# Point mutations in an antibody Fv designed against a bacterial SCP2 domain-containing protein

The starting design is an antibody Fv directed at a bacterial SCP2 domain-containing protein. Its predicted position on the target is too uncertain for individual contacts to be assigned.

Target sequence: MATHKAFTQEWLDAWKQKIAGSQEYKEIAKEWEGSVGLICNADPSKNIPNPVYLFTDYWHGDVRDFLVCDETKVQTAKFIMTGDYARWKQVAKKELDATKALMQGKLKLKGDLTYVVRNVKTINKVIDLLTEVQTVWPDDV

Starting design: VH: QVQLVQSGAEVKKPGASVKVSCKAFGYNLTEDLMHWVRQAPGQGLEWVGWIYPALGETRYAQKFQGRVTMTRDTSISTAYMELSRLRSDDTAVYYCARLMVTEDGIGFDYWGQGTMVTVSS VL: DIQMTQSPSSVSASVGDRVTIACQASQSIREWLNWYQQRPGKAPQLLIYKASNLQSGVPSRFSGSGSGTDFTLTINSLQPEDFATYYCQQAYSLPATFGGGTKLEIK

Predicted structure:
């Protein structure tokens, strides 16, 4: 299986392909409307000298644009989740539940929290599919 | 085991304020949303609002906007609801309730015992 | 705001009876409907969430069904402890709204 560096466009494309190929995702997410921006704060000690901005777009069981982008683009997303690299790595590896991270303030949400908590199953499925992408993290040796 | 314990009954005059507390046991207050729901005597349930205890963020029902303030003190695992400019139609039992969030749904799975607030001249 | 309408407002029934309580939303809430039981002098208790899922510890004689705007709670073979008031609640959007309640009384 191809290995992808986290936070690159090829990594996002691989994640998008896992989601797009999942019939279970299509059924679970058929009512989801909206894009999700992901912001990883800069952490030079983890080889992340600048903030990382990811735009991911979902519509009724489909996936649309998945882009490594800038702050202006990410701010157009319906939901924006912001956090430190350590938290994002924990979430991506299923060591920290994304919804609990939002409820505990470990990730910050801009957007409708009621919508997010109503859709825990969709969020978990999208992250499950990320675990199927062979990923090299910025602080891996 | 999860338990929510509320402060005792209150009798107030019109125009006063009341502050009801809700202490959480058996879980970390910052893990879940805390909602407040009231029930006038012999009546149904009415949502007042919620607080997100981790960040102190709140949302209130429109009819209470400007009169209700929800706060928390995470160091003592306690949420608060304060209702000001009380009127006789604010007489009710006030409940705190935890929002259960799962992949299969959401609902108020644990409730406090209720705090009777009586507003009379 | 989404209005929730319960019917009937009260029901008289005997131990062993089957009872059905209806709840209607003013617009589609898909499956995002909860049911609560409230015994006299007590806080409400969650029975059913997302239309048909039984909360842990709830007896199997309780069941829920429906989607969109029309929902039902069914209690098969009533027991003495089931005489209480029942509320539906939509979990689709804020503000959270409840039905007016159905009081189930012993005949």
């Amino acid at each position: 299986m191809a290995t992808h560096k986290a936070f690159t466009q090829e990594w996002l494309d691989a994640w998008k392909q896992k989601i797009a190929g999942s019939q279970e995702y299509k059924e679970i997410a058929k009512e989801w409307e909206g894009s999700v921006g992901l912001i990883c704060n800069a952490d030079p000690s983890k080889n992340i000298p600048n903030p990382v901005y990811l735009f991911t777009d979902y519509w009724h069981g489909d996936v649309r644009d998945f882009l490594v982008c800038d702050e202006t683009k990410v701010q157009t997303a319906k939901f924006i989740m912001t956090g430190d690299y350590a938290r994002w790595k924990q979430v991506a590896k299923k060591e920290l539940d994304a919804t609990k991270a939002l409820m505990q303030g470990k990730l910050k949400l801009k957007g409708d929290l009621t919508y997010v908590v109503r859709n825990v199953k969709t969020i978990n499925k999208v992250i499950d599919l990320l675990t199927e992408v062979q990923t090299v993290w910025p602080d891996d040796v | 085991q999860v338990q929510l314990v509320q402060s005792g009954a209150e009798v107030k005059k019109p125009g006063a304020s009341v502050k009801v507390s809700c202490k959480a046991f058996g879980y970390n207050l910052t893990e879940d949303l805390m909602h407040w729901v009231r029930q006038a005597p012999g009546q149904g349930l009415e949502w007042v609002g919620w607080i997100y205890p981790a960040l102190g963020e709140t949302r209130y029902a429109q009819k209470f906007q400007g009169r209700v303030t929800m706060t928390r003190d995470t160091s003592i695992s306690t949420a608060y609801m304060e209702l000001s400019r009380l009127r006789s139609d604010d007489t009710a039992v006030y409940y705190c309730a935890r929002l259960m969030v799962t992949e299969d749904g959401i609902g108020f799975d644990y409730w406090g015992q209720g705090t009777m607030v009586t507003v009379s001249s | 705001d989404i209005q929730m309408t319960q019917s009937p407002s009260s029901v008289s029934a005997s131990v062993g009876d089957r009872v059905t309580i209806a709840c209607q939303a003013s617009q589609s809430i898909r499956e995002w409907l909860n049911w609560y039981q409230q015994r006299p002098g007590k806080a409400p208790q969650l029975l059913i969430y997302k239309a048909s899922n039984l909360q842990s510890g709830v007896p199997s004689r309780f069941s829920g069904s429906g989607s969109g705007t029309d929902f039902t709670l069914t209690i098969n073979s009533l027991q003495p402890e089931d005489f209480a008031t029942y509320y539906c609640q939509q979990a689709y959007s804020l503000p959270a709204t409840f039905g007016g309640g159905t009081k189930l009384e012993i005949k």

All structures and outcomes here come from computation, not laboratory measurement. Each mutant is made from, and compared with, the best design so far, called the working design. Binder residues carry the prefix VH or VL, and unprefixed residues belong to the target. Numbering is sequential along each chain.

## VH E31D

This mutation shortens a CDR-H1 glutamate, whose contacts are unknown, by one methylene group. The predicted verdict is a gain, and the mutant becomes the working design. VH D31 hydrogen-bonds to Q104, suggesting that the shorter side chain holds its carboxylate at a suitable distance from the target amide.

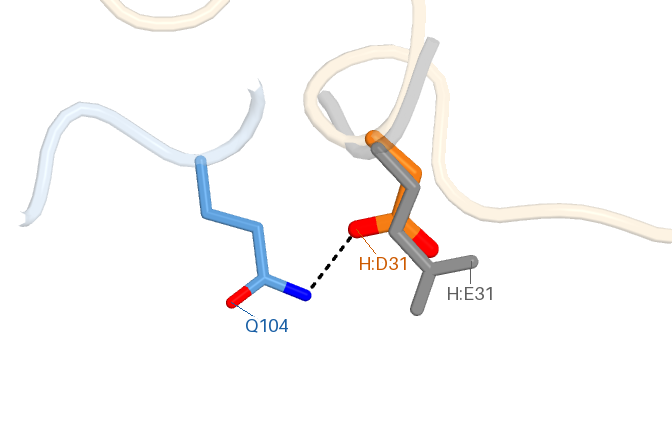
VH E31D beside Q104, with the old side chain in gray, the new one in orange and the target in blue. Dashes in these pictures mark polar contacts in a single prediction; the text follows the consensus of the predictions, so the two can differ.

## VH E103D

In CDR-H3, VH E103 lies against V120, K121 and N124 on a target helix and hydrogen-bonds to N124. The short version for aspartate here is that much weaker binding is predicted. The Fv can no longer be placed reliably, perhaps because the carboxylate falls short of N124.

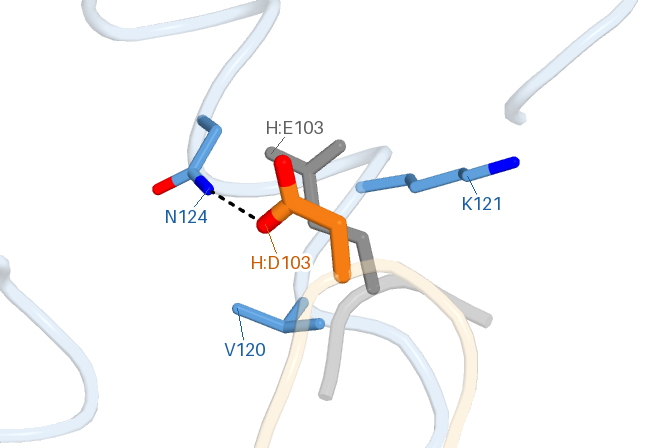
VH E103D with target V120, K121 and N124.

## VH E103W

Tryptophan replaces the same glutamate beside V120, K121 and N124. In silico, affinity falls far below that of the working design. No dependable arrangement emerges, so a large aromatic surface seems a poor substitute for a flexible acid.

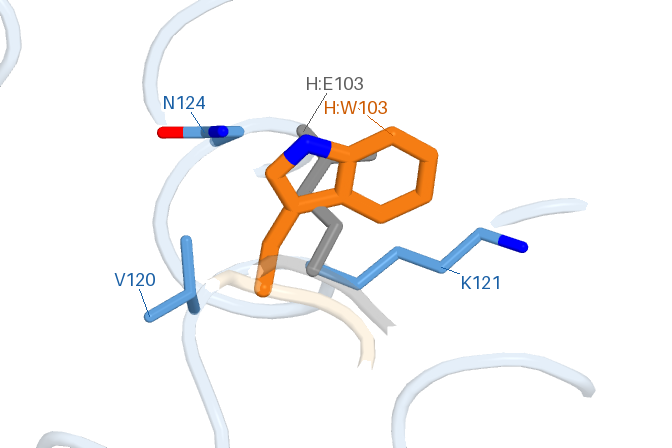
VH E103W, laid onto the earlier design's pose, with target V120, K121 and N124.

## VH E103G

Glycine removes the side chain that meets V120, K121 and N124. This mutant is predicted to bind far worse, and its placement is uncertain. Together, the three substitutions suggest that the site needs both the reach and the carboxylate of glutamate.

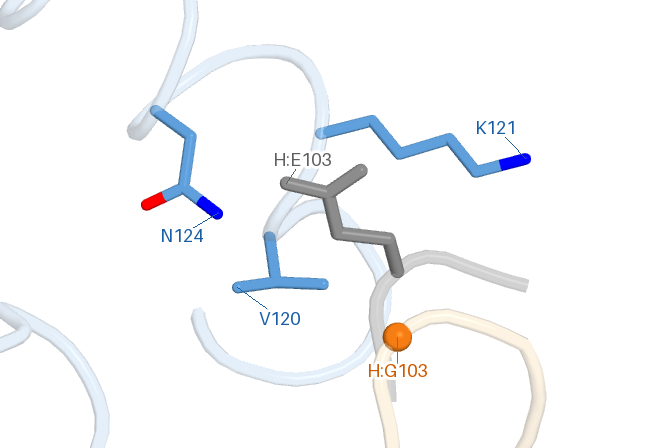
VH E103G with target V120, K121 and N124.

## VL L33V

VL L33, in CDR-L1, has no consistent contact with the target. The smaller valine is predicted to benefit binding and is carried into the working design. It makes no consistent contact either, although VL R30 now lies near R118. Two neighbouring positive charges do not explain a gain, so an indirect effect on loop shape is possible.

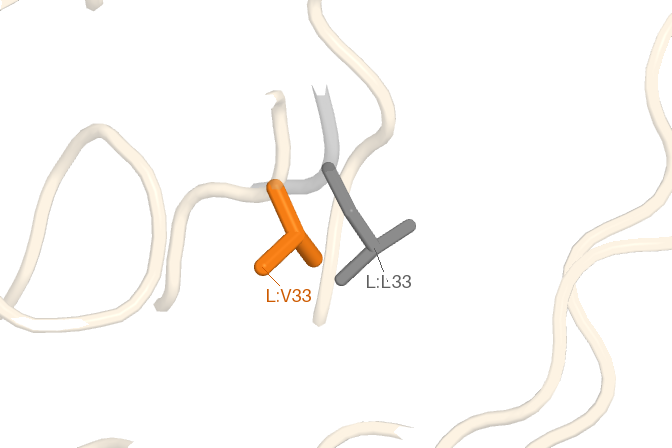
VL L33V, with no target residue close enough to be drawn.

## VH V101N

Asparagine replaces the CDR-H3 valine that rests against V117. The computed verdict is a large loss. The mutant has no well-defined position, plausibly because an amide must shed water beside V117 without gaining a hydrogen-bond partner.

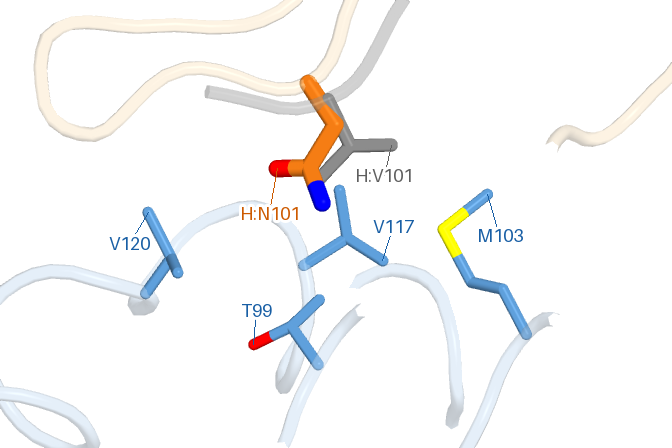
VH V101N with target T99, M103, V117 and V120.

## VL L94S

VL L94, in CDR-L3, only grazes T114. In short, serine here is expected to weaken binding greatly. It hydrogen-bonds to D112 and T114 and adds a backbone hydrogen bond to D112. Elsewhere, VH V101 gains contact with M103, while VH E103 loses its packing against N124. The new bonds may come at the price of a shifted, poorer overall fit.

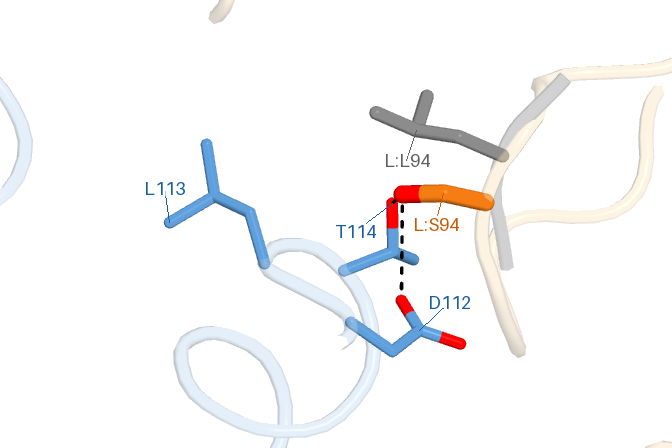
VL L94S, with the old binder laid onto the new pose, beside target D112, L113 and T114.

## VH D32K

This mutation reverses the charge of a CDR-H1 aspartate that forms a salt bridge with K100. Modelled affinity drops sharply relative to the working design. The complex cannot be predicted with confidence, and repulsion between the two lysines is a likely cause.

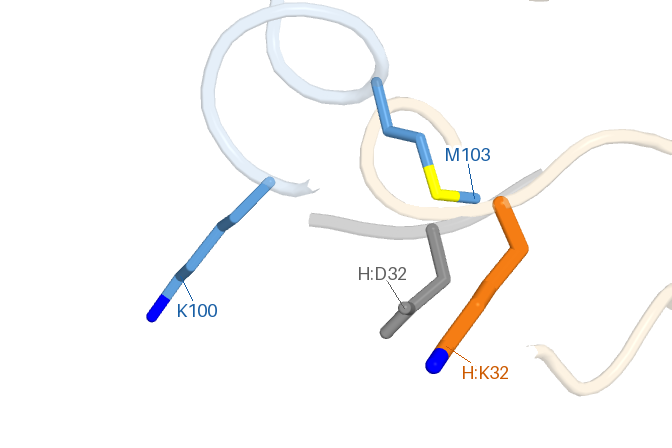
VH D32K with target K100 and M103.

## VH D31L

Leucine replaces the aspartate that hydrogen-bonds to Q104. The mutant is predicted to bind much less well. VH L31 still touches Q104 but cannot form that bond, and VH E103 loses its packing against N124. Nonpolar contact apparently does not compensate for the missing carboxylate.

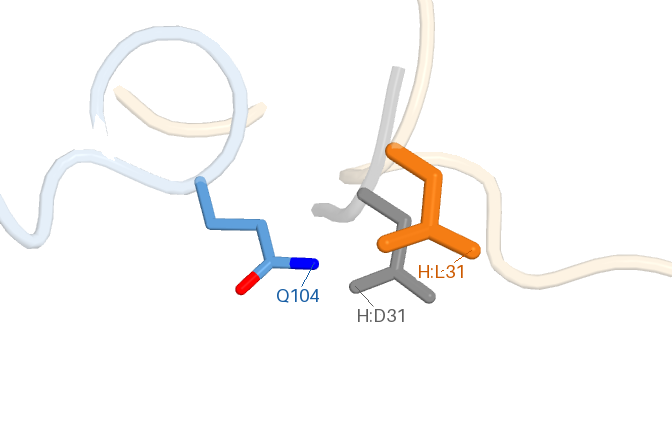
VH D31L with target Q104.

## VH L33Y

VH L33, in CDR-H1, sits against the hydrophobic pair M103 and L113. Tyrosine here is predicted to be strongly detrimental to binding. Its contacts cannot be assigned, but the rigid, hydroxyl-bearing ring may be too large for the space that leucine fills.

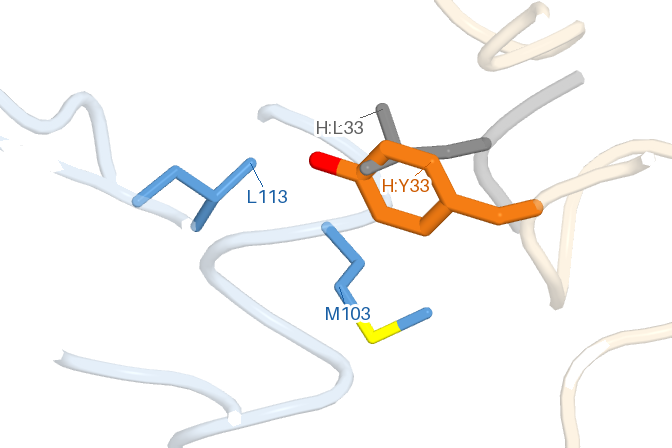
VH L33Y with target M103 and L113.

## VH T102I

Isoleucine replaces a CDR-H3 threonine that just brushes V120. The predicted verdict is a large loss, with no reliable placement of the Fv. So slight a contact does not explain the result; the threonine may instead help shape the loop between VH V101 and VH E103.

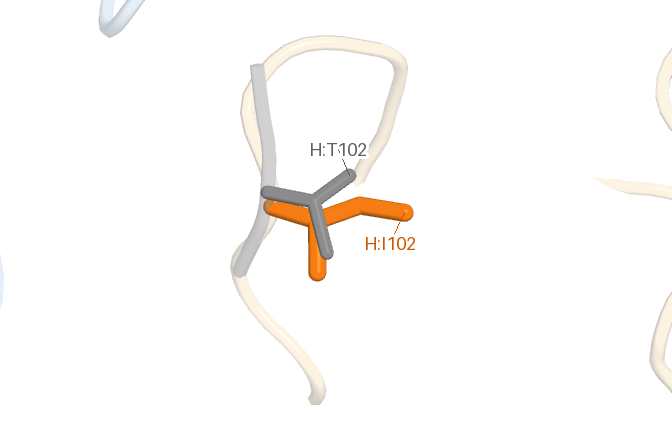
VH T102I, with no target residue near enough to be shown.

## VH E57H

VH E57, in CDR-H2, makes marginal contact with K108. Briefly put, histidine here is predicted to give far weaker binding. The mutant's position is unresolved. Longer-range attraction to the lysine may be lost, although the contact alone does not account for the size of the effect.

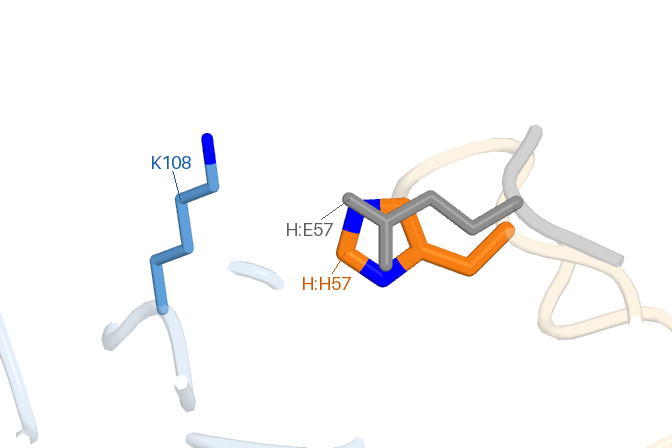
VH E57H, laid onto the earlier design's pose, with target K108.

## VL Y92F

This mutation removes the hydroxyl from a CDR-L3 tyrosine that lies against R118 and hydrogen-bonds to it through the backbone. In silico, affinity is on par with the working design, which keeps its tyrosine. Phenylalanine preserves both interactions, so the hydroxyl appears dispensable.

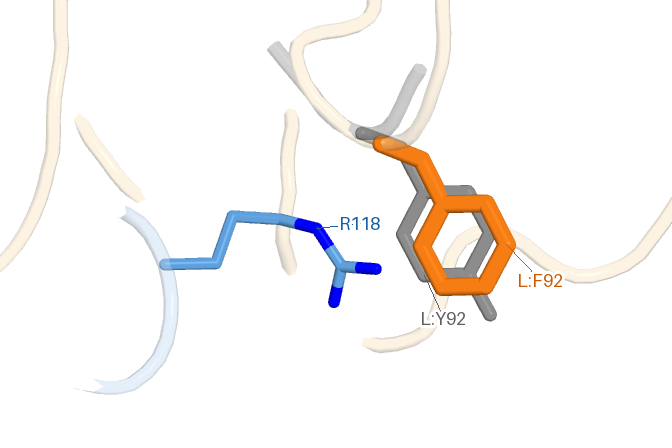
VL Y92F with target R118.

## VL L94V

Valine replaces the leucine that grazes T114. This mutant is expected to bind about as well, and the working design is unchanged. Valine touches T114 just as lightly. Set beside serine, it suggests that nonpolar character matters more here than exact size.

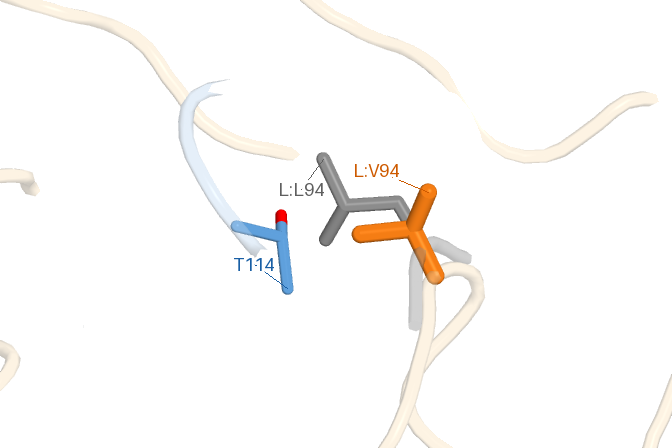
VL L94V with target T114.

## VL W32Q

VL W32, in CDR-L1, rests against R118. Glutamine here is predicted to harm binding severely, and no clear binding mode remains. An indole offers arginine a broad, electron-rich face that a small amide probably cannot replace.

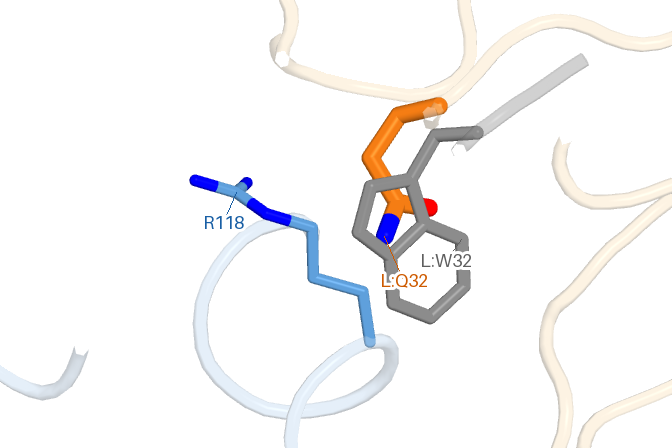
VL W32Q with target R118.

## VH D31N

Asparagine keeps the shape of the aspartate bonded to Q104 but removes its charge. The computed verdict is a large loss, and the Fv's position becomes uncertain. Since asparagine can also form hydrogen bonds, the negative charge itself seems to matter, perhaps because K100 is nearby.

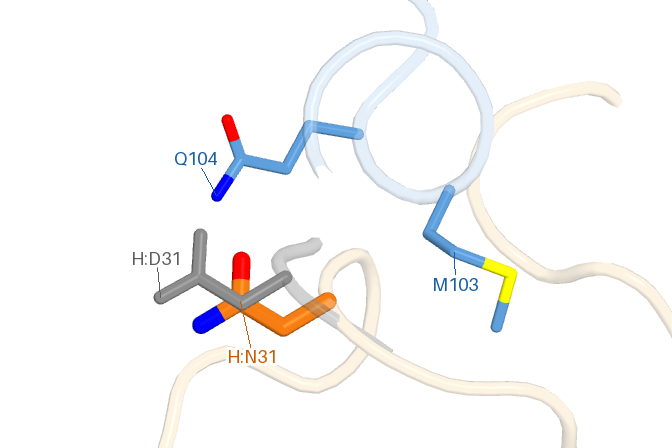
VH D31N with target M103 and Q104.

## VH Y52L

VH Y52, in CDR-H2, contacts L102 and M103 and hydrogen-bonds to the L102 backbone. The short version for leucine here is that much stronger binding is predicted, and the mutant becomes the working design. VH L52 retains only the M103 contact, while VH D31 gains a backbone hydrogen bond to K100. The smaller side chain may let CDR-H1 settle against the helix, outweighing the lost bond.

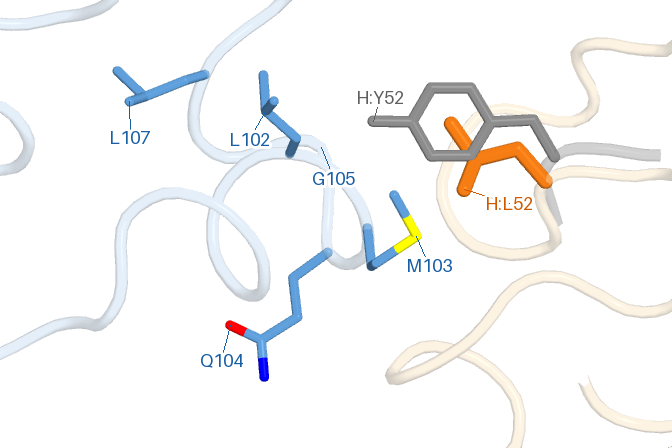
VH Y52L with target L102, M103, Q104, G105 and L107.

## VH E31D, VH Y52L and VL L33V together

The best design of the series carries these three mutations. It ranks far above the starting design, and its interface is predicted with confidence.

Final design: VH: QVQLVQSGAEVKKPGASVKVSCKAFGYNLTDDLMHWVRQAPGQGLEWVGWILPALGETRYAQKFQGRVTMTRDTSISTAYMELSRLRSDDTAVYYCARLMVTEDGIGFDYWGQGTMVTVSS VL: DIQMTQSPSSVSASVGDRVTIACQASQSIREWVNWYQQRPGKAPQLLIYKASNLQSGVPSRFSGSGSGTDFTLTINSLQPEDFATYYCQQAYSLPATFGGGTKLEIK

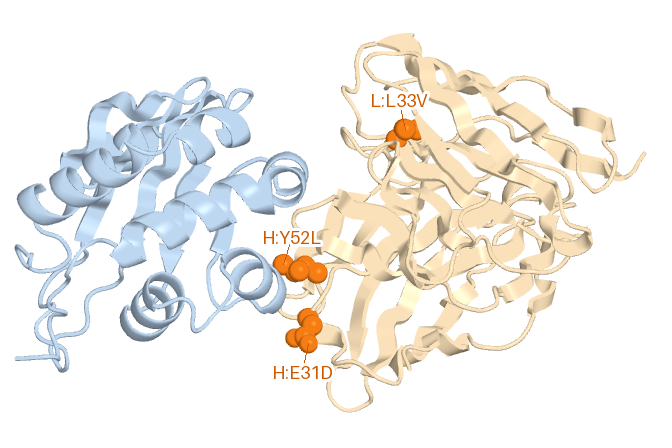
The whole final complex, with the target in pale blue, the binder in pale orange and the side chains that differ from the start as orange spheres.

## What the target wants from a binder

The predictions favor a hydrophobic centre flanked by acidic residues on this largely helical site. At the centre, VH L33, VH W50 and VH L52 cover M103 and L113, while VH V101 and VH I106 meet V117. Leucine is preferred to tyrosine at VH positions 33 and 52, and valine to asparagine at VH position 101. VH A54 and VH L55 extend the interface to Q104, G105 and K108, although they, like VH W50 and VH I106, are untested by mutation.

On the flanks, both charge and length appear to count. The favored residues are VH D31 for Q104 and K100, VH D32 for the salt bridge with K100, and the longer VH E103 for V120, K121 and N124. R118 is met by aromatic rings: VL W32, and either tyrosine or phenylalanine at VL position 92.

Positions with little or no direct contact also matter. The predictions favor VL V33, VH T102, VH E57, and leucine or valine at VL position 94. They argue against neutralizing, reversing or resizing the interface acids, putting polar or bulky groups in place of the central aliphatic residues, and assuming that an added hydrogen bond improves the fit as a whole.